Q: What is the target?

A: It is Protein C10 from Lygus hesperus, possibly a single domain of it, and the binder is a nanobody.

Q: Here is the target sequence: MMSDPSIFTPETARAALNAILEALEQEDNAVKINEAKVGAGNDMLKVMQYVFPLIVQVEMDVIKKFGFTDTREGIIQFTQLIVSLEKEDDIVADLHSQVRGYYLPPVTISNDMGL

And the starting nanobody: QVQLQESGGGLVQPGGSLRLSCAASGDGFDDLVEGWYRQSPGKQRELVATIFFLGEKWHVYSVKGRFTISRENAKNAWYLQMNSLKPEDTGVYYCHAYYDVDDESWGQGTQVTVSS

In silico complex, binder last:
Amino acid sequence: MMSDPSIFTPETARAALNAILEALEQEDNAVKINEAKVGAGNDMLKVMQYVFPLIVQVEMDVIKKFGFTDTREGIIQFTQLIVSLEKEDDIVADLHSQVRGYYLPPVTISNDMGL
Amino acid sequence: QVQLQESGGGLVQPGGSLRLSCAASGDGFDDLVEGWYRQSPGKQRELVATIFFLGEKWHVYSVKGRFTISRENAKNAWYLQMNSLKPEDTGVYYCHAYYDVDDESWGQGTQVTVSS
């Protein structure tokens, strides 16, 4: 388990994001997520209550394998590193956009990532 | 038990600005989503803006470009900066925190009145 995830490379970021996307597409997860998305429609209240928590749970389960804790702080640290790497790597940016697209499809998505 | 307290409401002229604050207090606070809602007399409460704990922000179309939600992690607080206010923005504004399917918190509300 890594004690300092600041040595997170674009190659590792791509691997982690691909693993997240693969996990989101696994049959059990995909069925639950699709049902939640259909039920939420265009209602952001329902997206934040029913869709977003499912995506976060999958991300937390996956990032453990890449040296992050499966905690609020761990996934915040992971996301901050991904956002910083987006500026250097178009593939990281594209993969992260695909993950975000599960719960934030509108054009108005903000890049302001607080801690 | 988490308690939310709004502040920063008031009376302002059209085109003016206000900054609403929501301060959270109580036991451990691991919310997933924080937000601001508003309610005009005779209407249902509507979501105005939300910030996900990963930092993504969403604003309802009618306030896009005029209102900005933000979060201050060190103070366990979030804000709604409201610029270019219009009479139709008048209402009671509530802060909201969502923790889990069965668990959420609401503030008591703060009045915002935009009047010429």

Where do they meet?

A: On a largely helical, hydrophobic target surface that includes M48, F52, I75, I76, Y103 and L104, flanked by positively charged R72 and R100. Numbering is sequential along each chain, rather than by an antibody scheme. All structures and binding outcomes here are predictions from modeled complexes, not measurements.

Q: What does the binder edit E56Q do in CDR2?

A: Predicted affinity holds about level. Glutamine gives up the salt bridge to target R100 but keeps the packing and the hydrogen bond to target Y103, so the charge seems dispensable. The start remains the running best.

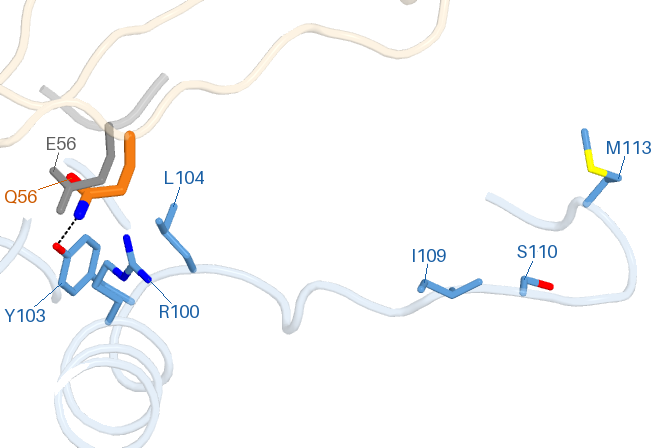
E56Q near target R100, Y103 and L104, with the old side chain gray, the new one orange and target residues blue. Here and below, any dashes link polar atoms that lie close in one sampled model; the text counts only contacts that most of the models share.

Q: And E56I?

A: Predicted affinity falls. Isoleucine can form neither the salt bridge nor the hydrogen bond to target Y103, and losing both may be too much here. With no reliable pose, that remains a guess.

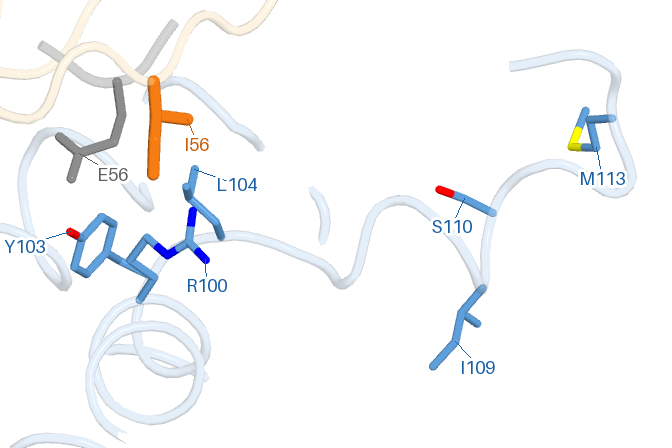
E56I near target R100, Y103 and L104.

Q: What about L54F, also in CDR2?

A: It is predicted to impair binding. Leucine rests against target F52, I75, I76 and T79. A rigid ring may crowd that space, though the model cannot place this design confidently.

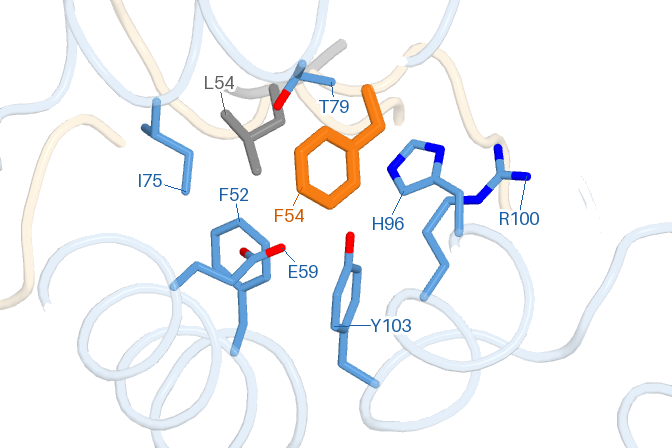
L54F beside target F52, I75 and T79.

Q: How does E34L in CDR1 fare?

A: This design is less likely to bind, by the model. The glutamate only grazes target R72, so removing it might cost some electrostatic attraction, but the new pose is too uncertain to tell.

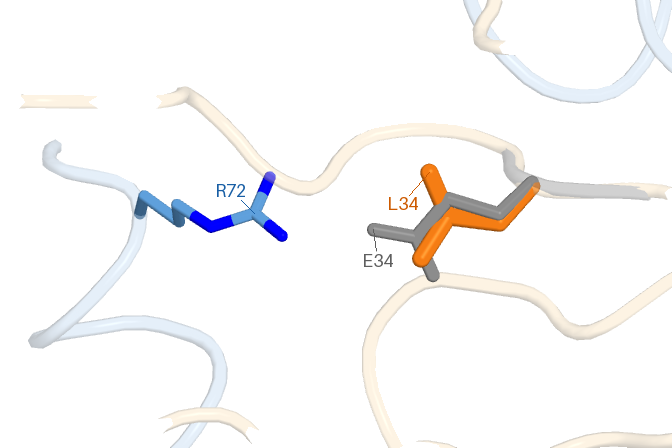
E34L laid onto the earlier design's pose, with target R72.

Q: What happens with L54Q?

A: Predicted affinity rises, making this the running best. Glutamine still lies against target F52 and T79, and as the pose shifts it takes over the hydrogen bond to target Y103 from binder E56. Binder D30 also gains contact with target R72. A flexible side chain with a polar tip seems to suit this spot.

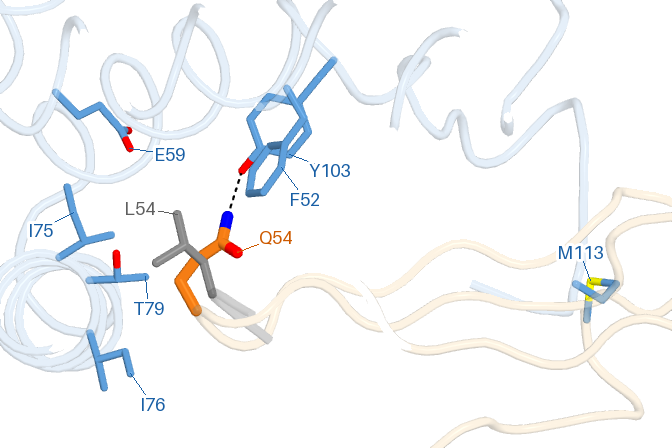
L54Q among target F52, T79 and Y103.

Q: With Q54 in place, what does D30L do in CDR1?

A: It is predicted to diminish binding. Aspartate sits against target R72, whereas leucine finds no lasting partner. Being near the arginine apparently outweighs any repulsion from target E73.

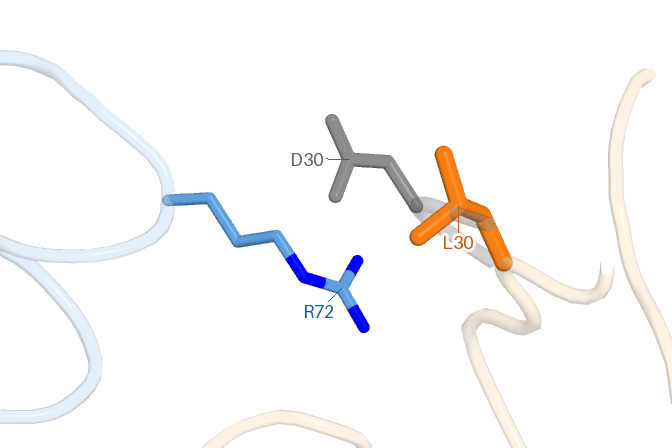
D30L near target R72.

Q: And Y99F in CDR3?

A: Predicted affinity falls sharply. Neither residue makes steady contact with the target, so direct contacts don't explain it. The pose shifts and binder W58 leaves target L104; perhaps the hydroxyl helps shape the binder's loop.

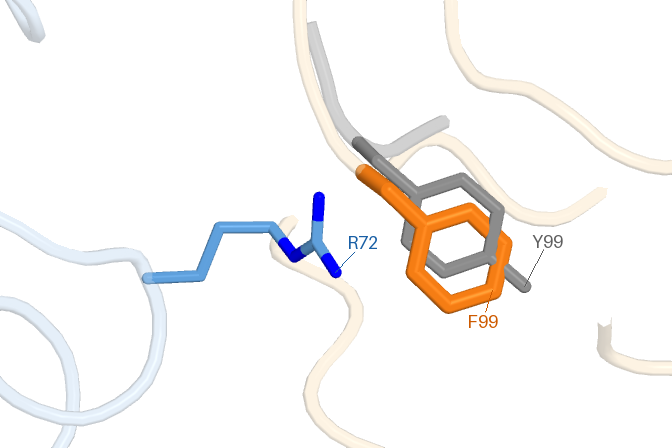
Y99F with target R72, the old binder laid onto the new pose.

Q: What about F53S in CDR2?

A: The model makes this design less likely to bind. Phenylalanine nestles among target F52, V56, R72, I75 and I76, a patch serine hardly reaches. Binder Q54 also loses its hydrogen bond. A new salt bridge from binder E34 to target R72 apparently cannot compensate.

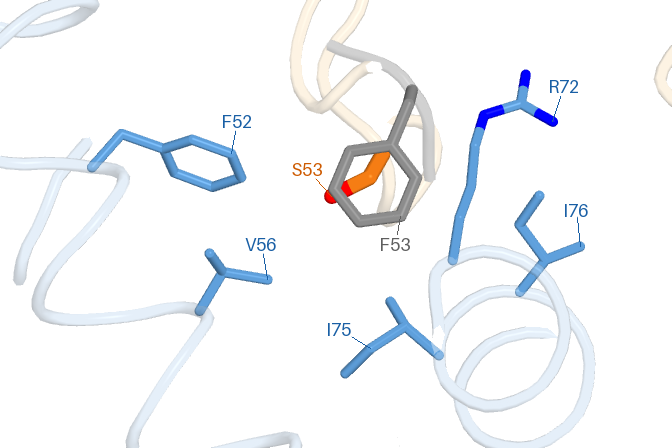
F53S amid target F52, V56, R72, I75 and I76.

Q: How does F52K, next door on the binder, turn out?

A: It is predicted to impair binding severely. The original ring contacts target M44, M48, F52, Y103 and L104. A charge is probably costly in such oily surroundings, although no dependable pose emerges.

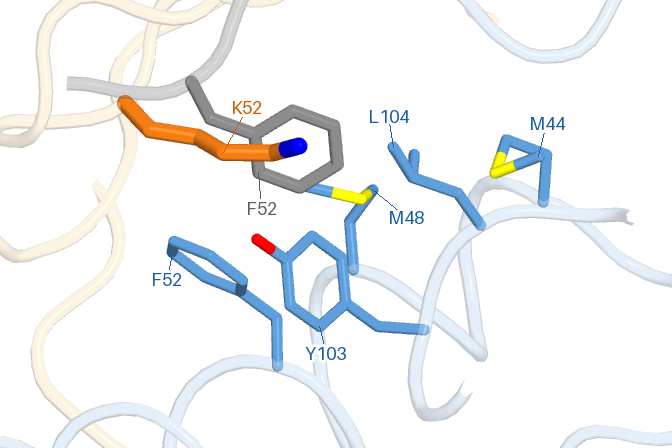
Binder F52K with target M44, M48, F52, Y103 and L104.

Q: What does D31E do in CDR1?

A: Predicted affinity barely moves. The backbone hydrogen bond to target R72 survives while the salt bridge goes, suggesting that this bridge adds little. D31 stays.

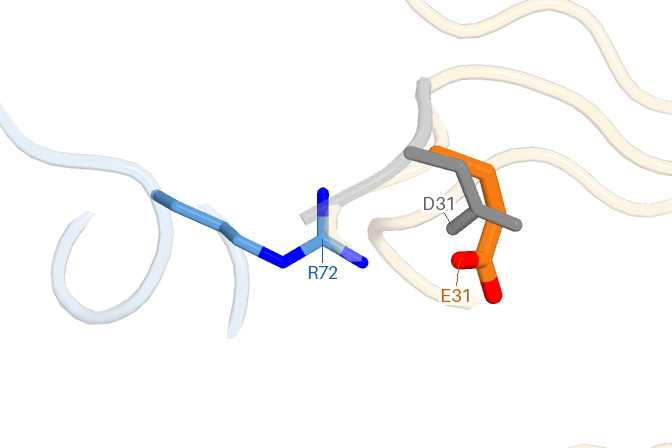
D31E beside target R72.

Q: And L32F?

A: The design is about as likely to bind, by the model. Phenylalanine settles onto target F52 and P53, which leucine only brushes, but the added contact brings no clear benefit. L32 stays.

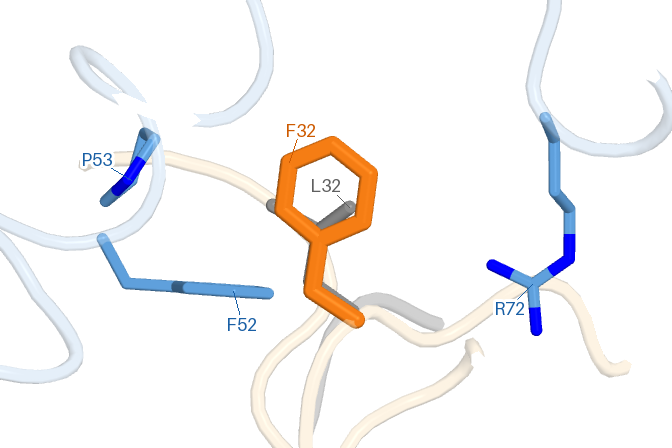
L32F near target F52, P53 and R72.

Q: What does E56I do now that the binder has Q54?

A: This time it is predicted to boost binding, and it joins the running best. Isoleucine trades the salt bridge for packing against target T79, still touching R100. Binder Q54 now supplies the hydrogen bond to target Y103, which plausibly frees position 56 to be hydrophobic. An edit's effect can depend on its neighbors.

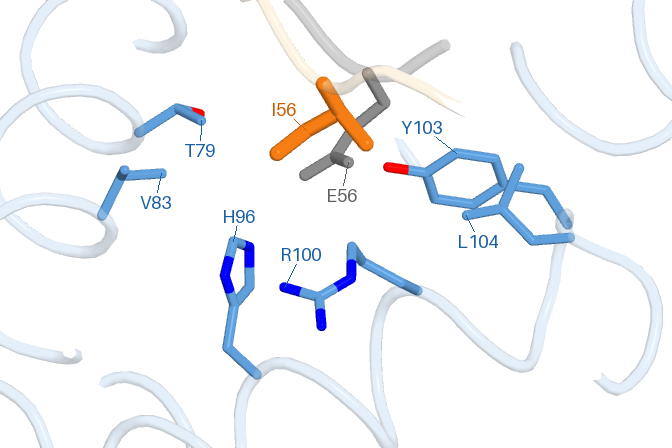
E56I near target T79, R100 and Y103.

Q: What about V33F in CDR1?

A: Predicted binding is essentially unchanged. Both side chains touch target M48 and F52. The pose shifts, exchanging contacts around target R72 without evident gain, so V33 stays.

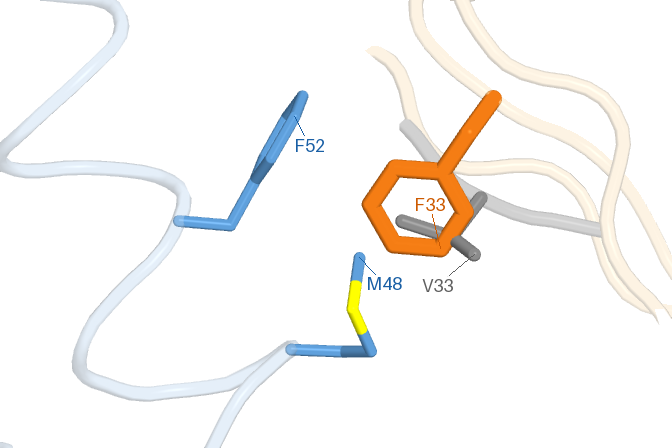
V33F against target M48 and F52.

Q: How does Y98F in CDR3 fare?

A: Predicted affinity rises, and the edit is carried forward. The ring stays against target Q49 but loses its hydrogen bond to that residue's backbone. The contacts don't explain the gain; possibly the bond never repaid the cost of stripping water from the hydroxyl.

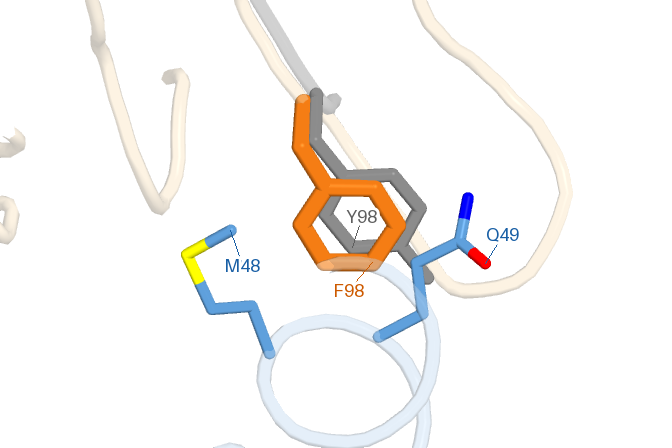
Y98F beside target M48 and Q49.

Q: And W58T in CDR2?

A: It is predicted to improve binding, giving a new running best. Tryptophan touches target L104 and P105, threonine only L104. The pose shifts, bringing binder L32 onto target F52 and P53, and binder Y37 onto target L45. Shedding bulk may let the nanobody seat better.

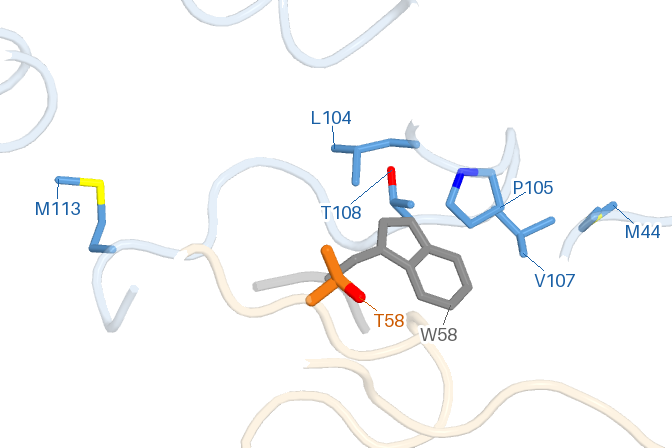
W58T near target L104 and P105.

Q: What does F53L do?

A: Predicted affinity falls, so F53 stays. Leucine keeps much of the packing, but both it and binder Q54 lose touch with target I76. As with serine, a smaller side chain seems to fill this patch less well.

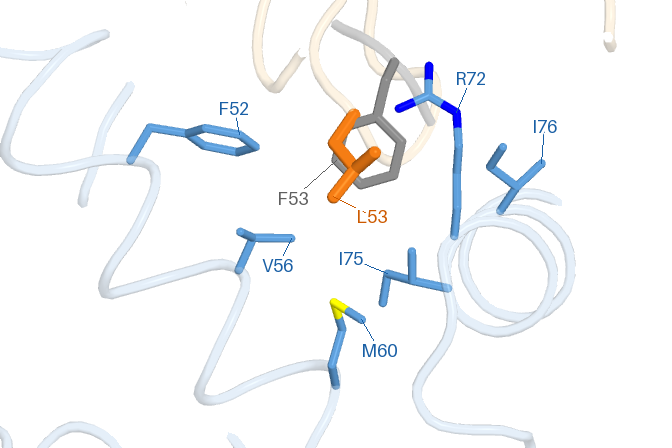
F53L amid target F52, V56, R72, I75 and I76.

Q: Which design is best overall?

A: The one combining L54Q, E56I, W58T and Y98F. It has a confidently modeled interface and is predicted to bind far better than the start.

Its sequence is: QVQLQESGGGLVQPGGSLRLSCAASGDGFDDLVEGWYRQSPGKQRELVATIFFQGIKTHVYSVKGRFTISRENAKNAWYLQMNSLKPEDTGVYYCHAFYDVDDESWGQGTQVTVSS

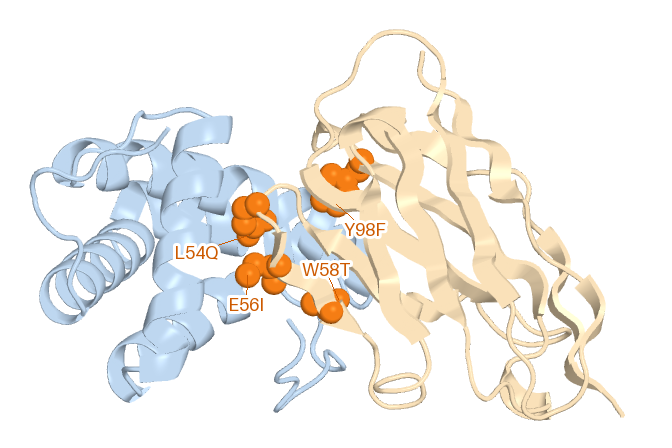
The final complex, with the target pale blue, the binder pale orange and side chains that differ from the start as orange spheres.

Q: So what does this target want from a binder?

A: The predictions favor an aromatic core in CDR2, with binder F52 against target M48, F52, Y103 and L104, and binder F53 against target F52, V56, I75 and I76. They favor glutamine at binder position 54 to hydrogen-bond with target Y103 and, once that is present, isoleucine at 56. Around this core, they prefer small threonine at binder 58, phenylalanine at 98 against target Q49, and the acidic binder residues D30 and E34 near target R72.

Extra bulk at binder 32 or 33 brings no predicted gain. The model argues against lysine at binder 52, smaller residues at 53, phenylalanine at 54, leucine at 30 or 34, and removing the hydroxyl of binder Y99, even though that residue has no steady contact with the target.